Pro23 of the target, small ribosomal subunit protein uS9, presents its ring at the end of a strand, where five side chains of a 63-residue helical minibinder gather: Ile11, Met20, Tyr23, Val41 and Trp45. The site also includes the target's nonpolar Val22, Met60, Phe61 and Phe90, several charged residues and the N-terminal tail.

Target sequence: MPNRLIQTVGRRKEAIVRVRLVPGTGKFTLNGKTLEEYFPNKVHQQLIKEPLVTVERTEMFDVIATLVGGGISGQAGALRLGIARALIVFEIDDRPALKKAGFLTRDPRAKERKKYGLKKARKAPQYSKR

Starting binder: PRWIIRLGIEIMRKPTKESMKLYRKLERENPRAFDIVYAIVSAYWFGRISFREAVRRLERAFA

Co-folded model of the target and the binder:
Amino acid sequence: MPNRLIQTVGRRKEAIVRVRLVPGTGKFTLNGKTLEEYFPNKVHQQLIKEPLVTVERTEMFDVIATLVGGGISGQAGALRLGIARALIVFEIDDRPALKKAGFLTRDPRAKERKKYGLKKARKAPQYSKR
Amino acid sequence: PRWIIRLGIEIMRKPTKESMKLYRKLERENPRAFDIVYAIVSAYWFGRISFREAVRRLERAFA
């Protein structure tokens, strides 16, 4: 039987977050701290949990992450992206909901664009050169 | 008990909403047994031990 490793990376600005999922009860371990210890701001806590809530898996997994670089807001965004990617590794059928909600972009720009669209197209991230 | 072994195996293969409900019930009702299963399942999911070794550990703990 192959090992069941779910490990993904989320990046935002200079923040880099490595995420692992294990079957559990919805606990977070972030650099050895709980969600509330690492992110006291409840807005960040809600943002981080959004992918799990969207696919209704908040009580299925414990999230274990290492976070480095960037500021606290960048790390929260990177963690959200990393969790969303990990959920897709677990279950590919969750991808449409996660994509529609905007959790799969590095820079969501608040999902909002100007009335006439962006002045120029945003570049897709270059795969694998970093 | 053998049902705890079977639960651990099911979760190692693929957790479902039903198996995870039973897992949360195990945590509430027998936290010592839950801690043992959690350690074994997590070791497997992290790639630290093989599936065979995880099953062996579950059997030793709960057979």
């Amino acid at each position: 039987m192959p090992n069941r490793l779910i490990q993904t990376v989320g990046r935002r600005k200079e923040a880099i977050v490595r995420v692992r999922l294990v079957p559990g009860t919805g606990k977070f371990t972030l650099n050895g701290k709980t969600l509330e210890e690492y992110f006291p701001n409840k807005v960040h806590q809600q943002l981080i949990k959004e992918p799990l809530v969207t696919v209704e898996r908040t009580e299925m997994f414990d999230v274990i992450a290492t976070l480095v670089g960037g500021g606290i807001s960048g790390q929260a965004g990177a963690l959200r992206l990393g969790i969303a990617r990990a959920l897709i590794v677990f279950e590919i059928d969750d991808r449409p909901a996660l994509k529609k909600a905007g959790f799969l972009t590095r820079d969501p720009r608040a999902k909002e664009r100007k009335k006439y669209g962006l002045k120029k197209a945003r570049k897709a991230p270059q795969y694998s050169k970093r | 008990p053998r049902w705890i072994i079977r639960l651990g195996i099911e979760i190692m293969r693929k957790p479902t909403k039903e198996s995870m409900k039973l897992y949360r019930k195990l945590e509430r009702e027998n936290p010592r047994a839950f801690d043992i299963v959690y350690a074994i399942v997590s070791a497997y999911w992290f790639g630290r031990i093989s599936f065979r070794e995880a099953v062996r550990r579950l059997e030793r703990a709960f057979a």

All structures and binding effects here are computed, so read them as predictions rather than measurements. Each design mutates the incumbent, the best binder so far, and is compared with it.

## Design 1

Q: Label the V41S/I49T variant as a predicted gain, loss or neutral for binding.

A: Loss. Val41 in helix 3 rests against the target's Pro23, whereas serine holds no lasting contact. Loop residue 49 only grazes the target's Asn3 as isoleucine and finds no partner as threonine. The binder's Tyr23 also leaves Pro23, so poorer cover of that ring is a plausible cause, though neither mutation is isolated.

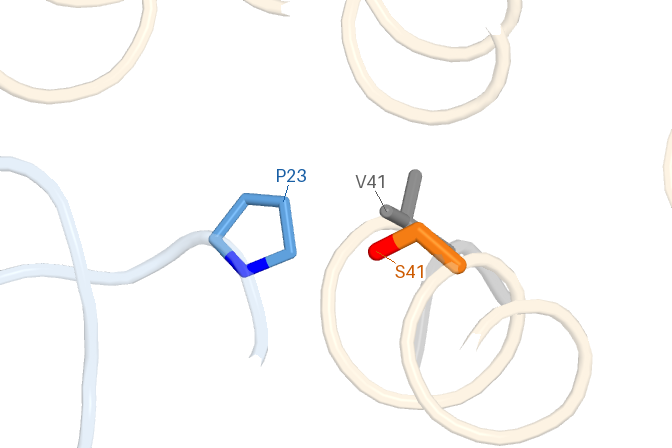
V41S is shown with the old side chain gray, the new one orange and the target's Pro23 blue. Here and below, any dashes link polar atoms that lie close in one sampled model; the text counts only contacts that most of the models share.

## Design 2

Q: Comment on whether F34Y favours or disfavours predicted binding.

A: It does neither. Either ring in helix 3 lies against the target's Thr25, and the hydroxyl adds no contact. The binder's Tyr44 loses its hydrogen bond to the target's Pro2 at no evident cost.

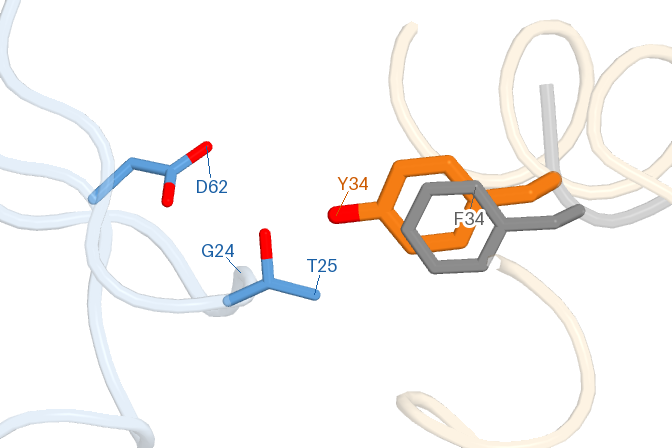
F34Y appears with the target's Gly24, Thr25 and Asp62.

## Design 3

Q: Does P15M/M20V bring about stronger predicted binding than the incumbent's?

A: No, modelled binding weakens. Methionine at loop position 15 trades the target's Phe90 for Pro23 and Phe61, while the shorter valine in helix 2 gives up Pro23 and Gly24. Both still touch the target's Met60. The binder's Lys14 loses its partners too, suggesting a disturbed loop.

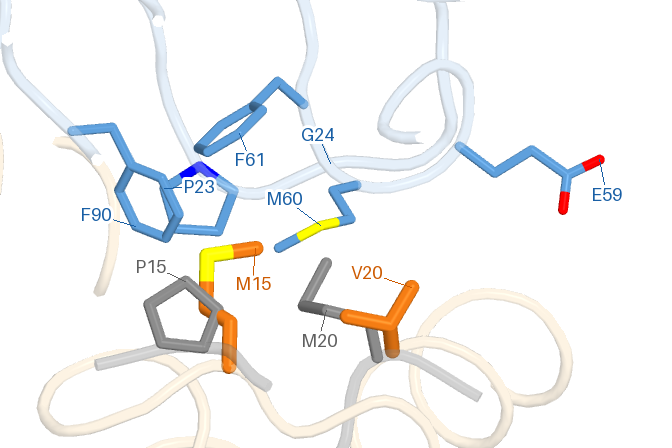
P15M and M20V appear with target residues including Pro23, Met60 and Phe90.

## Design 4

Q: Is R13H/Y38R a gain, a loss or neutral for computed binding?

A: A large loss. Position 13 in helix 1 keeps its backbone hydrogen bond to the target's Arg4. Tyr38 in helix 3 covers the target's Val22, Gly24 and Asp62, hydrogen-bonding to the last. Arginine forms a salt bridge with Asp62 but abandons that packing and brings positive charge near the target's Lys27, making it the likelier culprit.

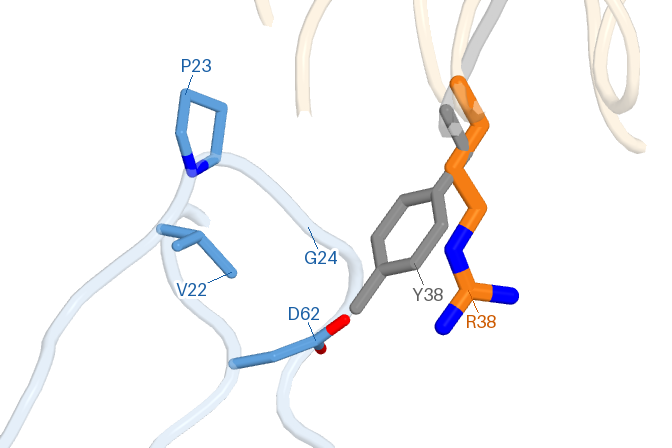
Y38R appears with the target's Val22, Pro23, Gly24 and Asp62.

## Design 5

Q: Comment on whether E27Y/S42L is expected to favour or disfavour binding.

A: It disfavours predicted binding. Tyrosine in helix 2 stays against the target's Thr25 but cannot keep glutamate's salt bridge to the target's Lys27. Leu42 in helix 3 meets the target's Val22 more fully than serine does, yet the binder's Met20 and Trp45 each lose a contact, so the added bulk may unsettle the fit.

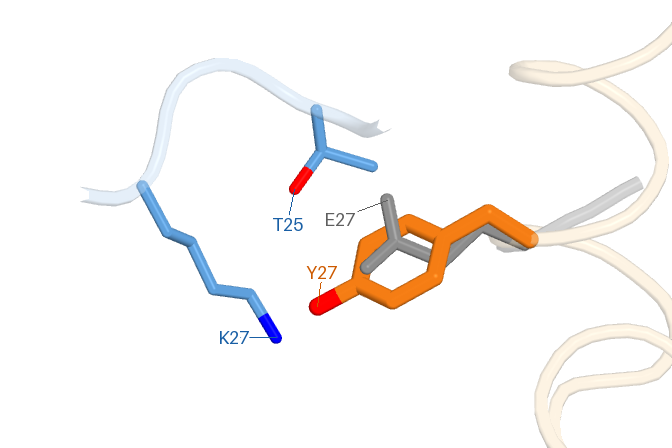
E27Y appears with the target's Thr25 and Lys27.

## Design 6

Q: Does K14R/Y44F give stronger modelled binding than the incumbent?

A: Yes, stronger binding is predicted, and both mutations carry forward. Arg14 in the loop retains lysine's contact with the target's Phe90 and salt bridge to Glu91, and adds a hydrogen bond to the Phe90 backbone, despite approaching the target's positive Arg4. Phe44 in helix 3 gives up a hydrogen bond to the target's Pro2 but extends its contact along the tail to Met1. Either change could be responsible.

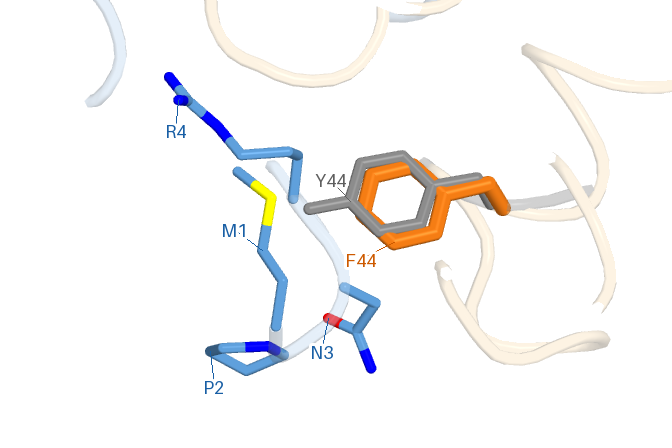
Y44F appears with the target's Met1, Pro2, Asn3 and Arg4.

## Design 7

Q: Label R14K/P15M as a predicted gain, loss or neutral.

A: Loss. Met15 adds contacts with the target's Pro23 and Phe61, but Lys14 holds neither Phe90 nor Glu91. Lysine reaches both in the starting binder, beside Pro15, which suggests that proline's rigid ring aims its neighbour at the target.

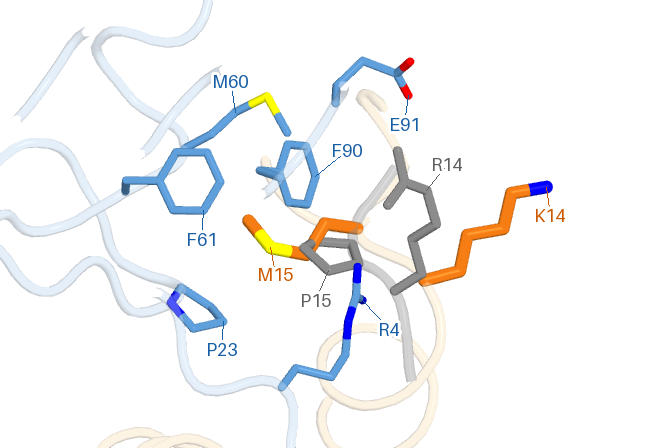
R14K and P15M appear with target residues including Met60, Phe90 and Glu91.

## Design 8

Q: Does R14V favour or disfavour computed binding?

A: It disfavours it. Valine merely brushes the target's Arg4, and the interactions with Phe90 and Glu91 vanish. Removing the like-charge pairing with Arg4 apparently cannot repay the loss of a long, positive side chain.

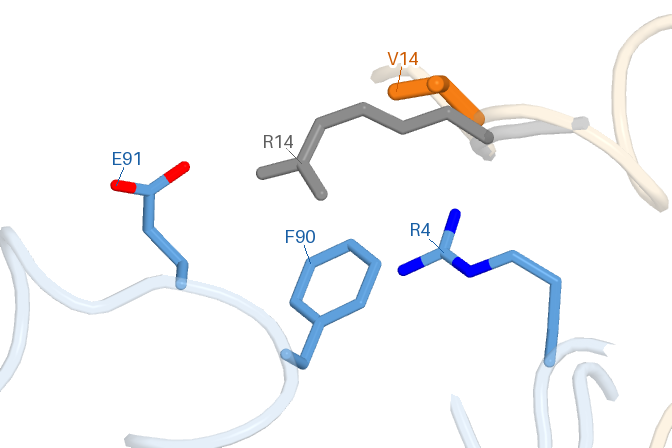
R14V appears with the target's Arg4, Phe90 and Glu91.

## Design 9

Q: Does P15I bring about stronger predicted binding?

A: No, modelled binding weakens sharply. Pro15 nestles against the target's Met60 and Phe90, but the isoleucine variant cannot be placed reliably, so its contacts are unknown. A loop that depends on proline's shape would fit both this result and the methionine variants.

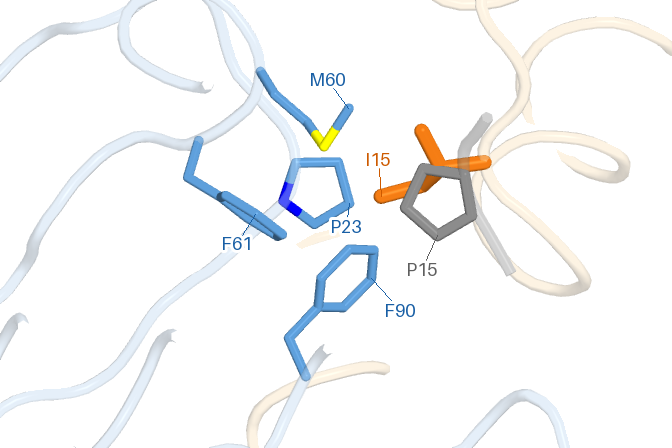
P15I appears with the target's Pro23, Met60, Phe61 and Phe90.

## Design 10

Q: Classify M20Y/F44S as gain, loss or neutral for predicted binding.

A: A large loss. In the incumbent, Met20 touches the target's Pro23 and Met60, and Phe44 lines the tail. The variant has no dependable bound arrangement. A rigid tyrosine may crowd methionine's space, and serine removes a broad nonpolar face, but their effects cannot be separated.

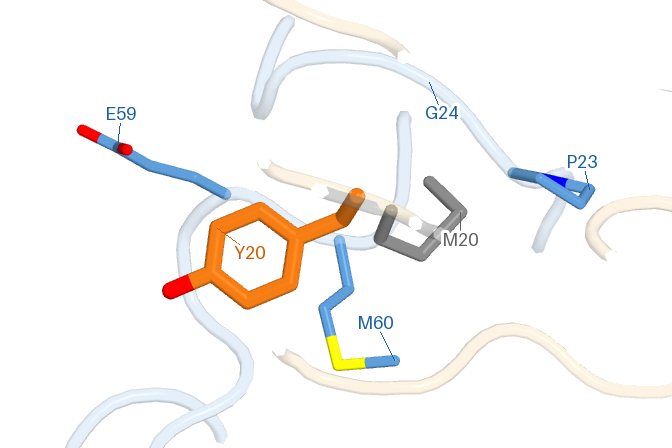
M20Y appears with the target's Pro23, Gly24, Glu59 and Met60.

## Design 11

Q: Comment on whether F34Y, now alongside Arg14 and Phe44, favours or disfavours predicted binding.

A: It favours it, and this design becomes the incumbent. Residue 34 still leans on the target's Thr25, while the binder's Tyr38 picks up contact with the target's Val22, perhaps through subtle reseating. The same mutation is neutral in design 2, so its value seems to depend on context.

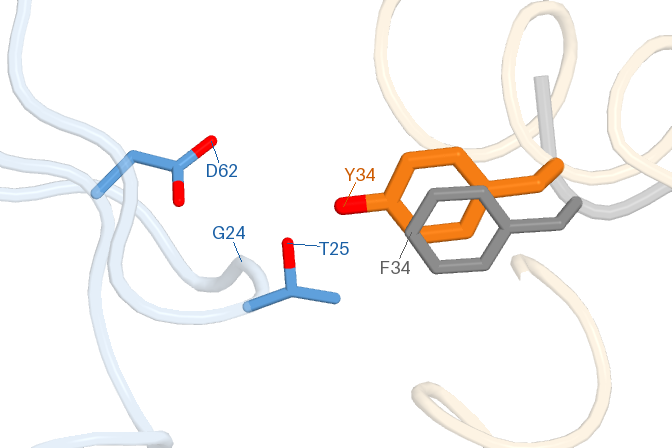
F34Y is drawn beside the target's Gly24, Thr25 and Asp62.

## Design 12

Q: Is F44Q/W45E expected to bind more strongly than the incumbent?

A: No, predicted binding is far weaker. Trp45 in helix 3 spans the target's Arg4, Ile6, Val22, Pro23, Phe61 and Phe90, with a backbone hydrogen bond to Leu5. Glutamate only skims the area, and Gln44 retains just Asn3 of the target's tail. Polar side chains probably suit this largely nonpolar surface poorly, though each mutation's share is unknown.

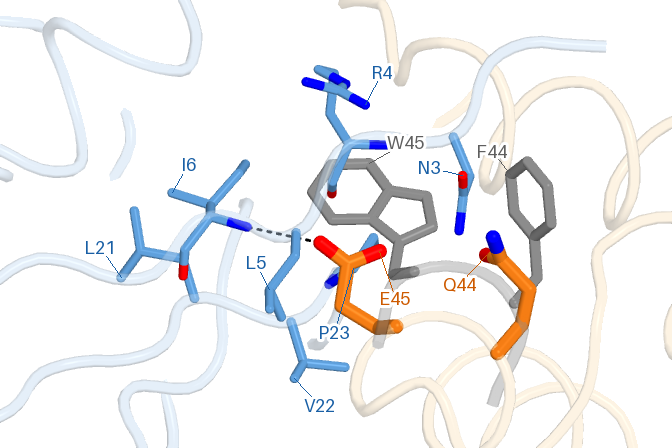
F44Q and W45E appear with target residues including Asn3, Arg4, Ile6 and Val22.

## Design 13

Q: Label E27K/F46L as gain, loss or neutral for modelled binding.

A: Gain, and both mutations are kept. The binder's new Lys27 hydrogen-bonds to the target's Thr25, replacing glutamate's packing there and its intermittent salt bridge to the target's Lys27. Leu46 in helix 3 preserves contact with the target's Arg20, Val22 and Ile64. The binder's Ser42 settles against Val22, while its Tyr34 and Phe44 shed contacts. The new bond or a closer fit of the smaller leucine could explain the result.

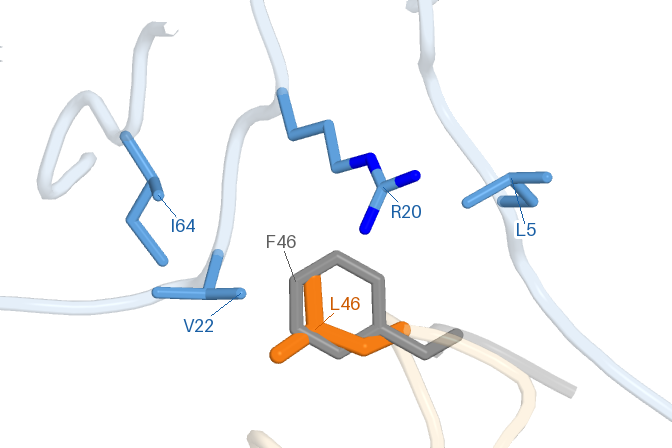
F46L appears with the target's Leu5, Arg20, Val22 and Ile64.

## Design 14

Q: Comment on whether M12Y favours or disfavours computed binding.

A: It strongly disfavours it. Met12 in helix 1 hardly reaches the target's Arg4, and tyrosine only grazes Arg4 and Met1. The binder's Leu46 loses the target's Ile64, while Trp45 gains a backbone hydrogen bond to the target's Leu5. These contacts do not explain so large a drop.

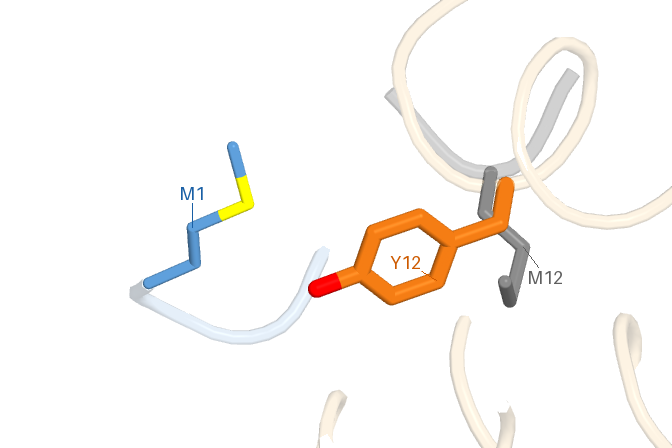
M12Y appears with the target's Met1.

## Design 15

Q: Does S50W bring about stronger predicted binding?

A: No; modelled binding roughly matches the incumbent, which stays. Ser50, in a loop, has no stable partner, whereas tryptophan reaches the target's Pro2. Touching a presumably mobile tail may be worth little.

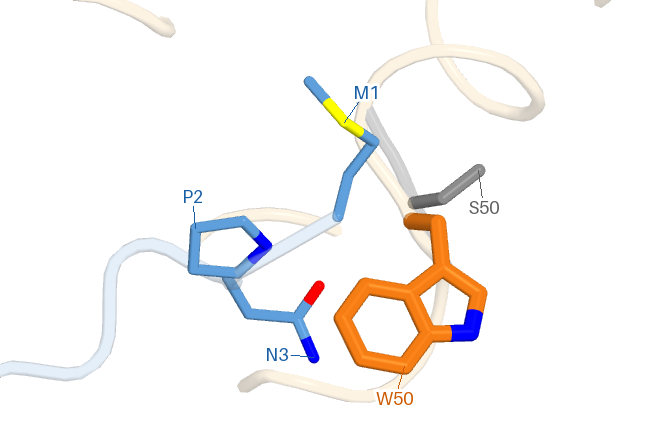
S50W appears with the target's Met1, Pro2 and Asn3.

## Design 16

Q: Label R13K as a predicted gain, loss or neutral.

A: Neutral, so Arg13 stays. Arginine in helix 1 now only brushes the target's Arg4, and lysine lies against Met1 instead. The charge is unchanged, and the added tail contact seems unimportant.

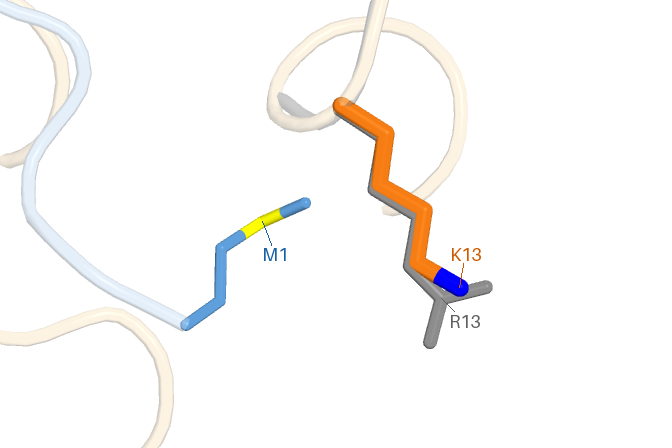
R13K appears with the target's Met1.

## What the target wants

The best binder is design 13, which carries K14R, E27K, F34Y, Y44F and F46L. It is predicted to bind far better than the start, with a confidently modelled interface.

Final binder: PRWIIRLGIEIMRRPTKESMKLYRKLKRENPRAYDIVYAIVSAFWLGRISFREAVRRLERAFA

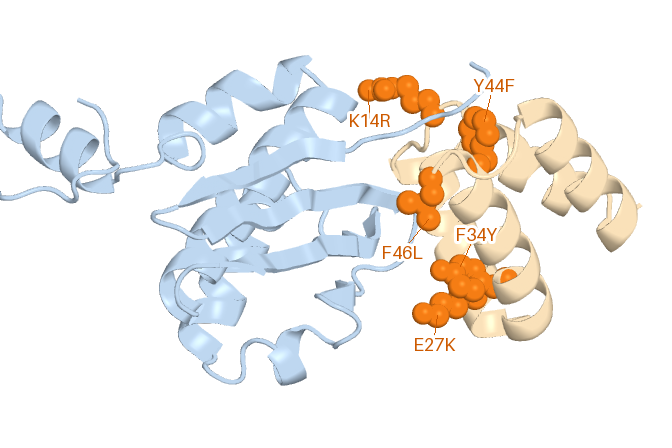
The final complex shows the target in pale blue and the binder in pale orange, with side chains that differ from the start as orange spheres.

The predictions favour a nonpolar centre over the target's Val22, Pro23 and Met60. The binder supplies it through a broad aromatic Trp45, a flexible Met20, and Ile11, Tyr23 and Val41. Its Tyr38 combines packing with a hydrogen bond to the target's Asp62.

In the binder's loop, they favour Arg14, long and positive enough to engage the target's Phe90 and Glu91, followed by a rigid Pro15. The binder's Lys17 and Arg24 pair with the target's Glu56 and Glu59, though neither is varied. Binder residues Lys27, Phe44 and Leu46 are supported only as parts of paired mutations, and Tyr34 helps in just one of two backgrounds.

The predictions argue against replacing the binder's Pro15, shortening Arg14 to valine or putting tyrosine at position 12. Paired mutations also caution against small polar or charged side chains at positions 38, 41, 44 and 45, and against resizing Met20. Extra contact with the tip of the target's tail brings no predicted benefit by itself.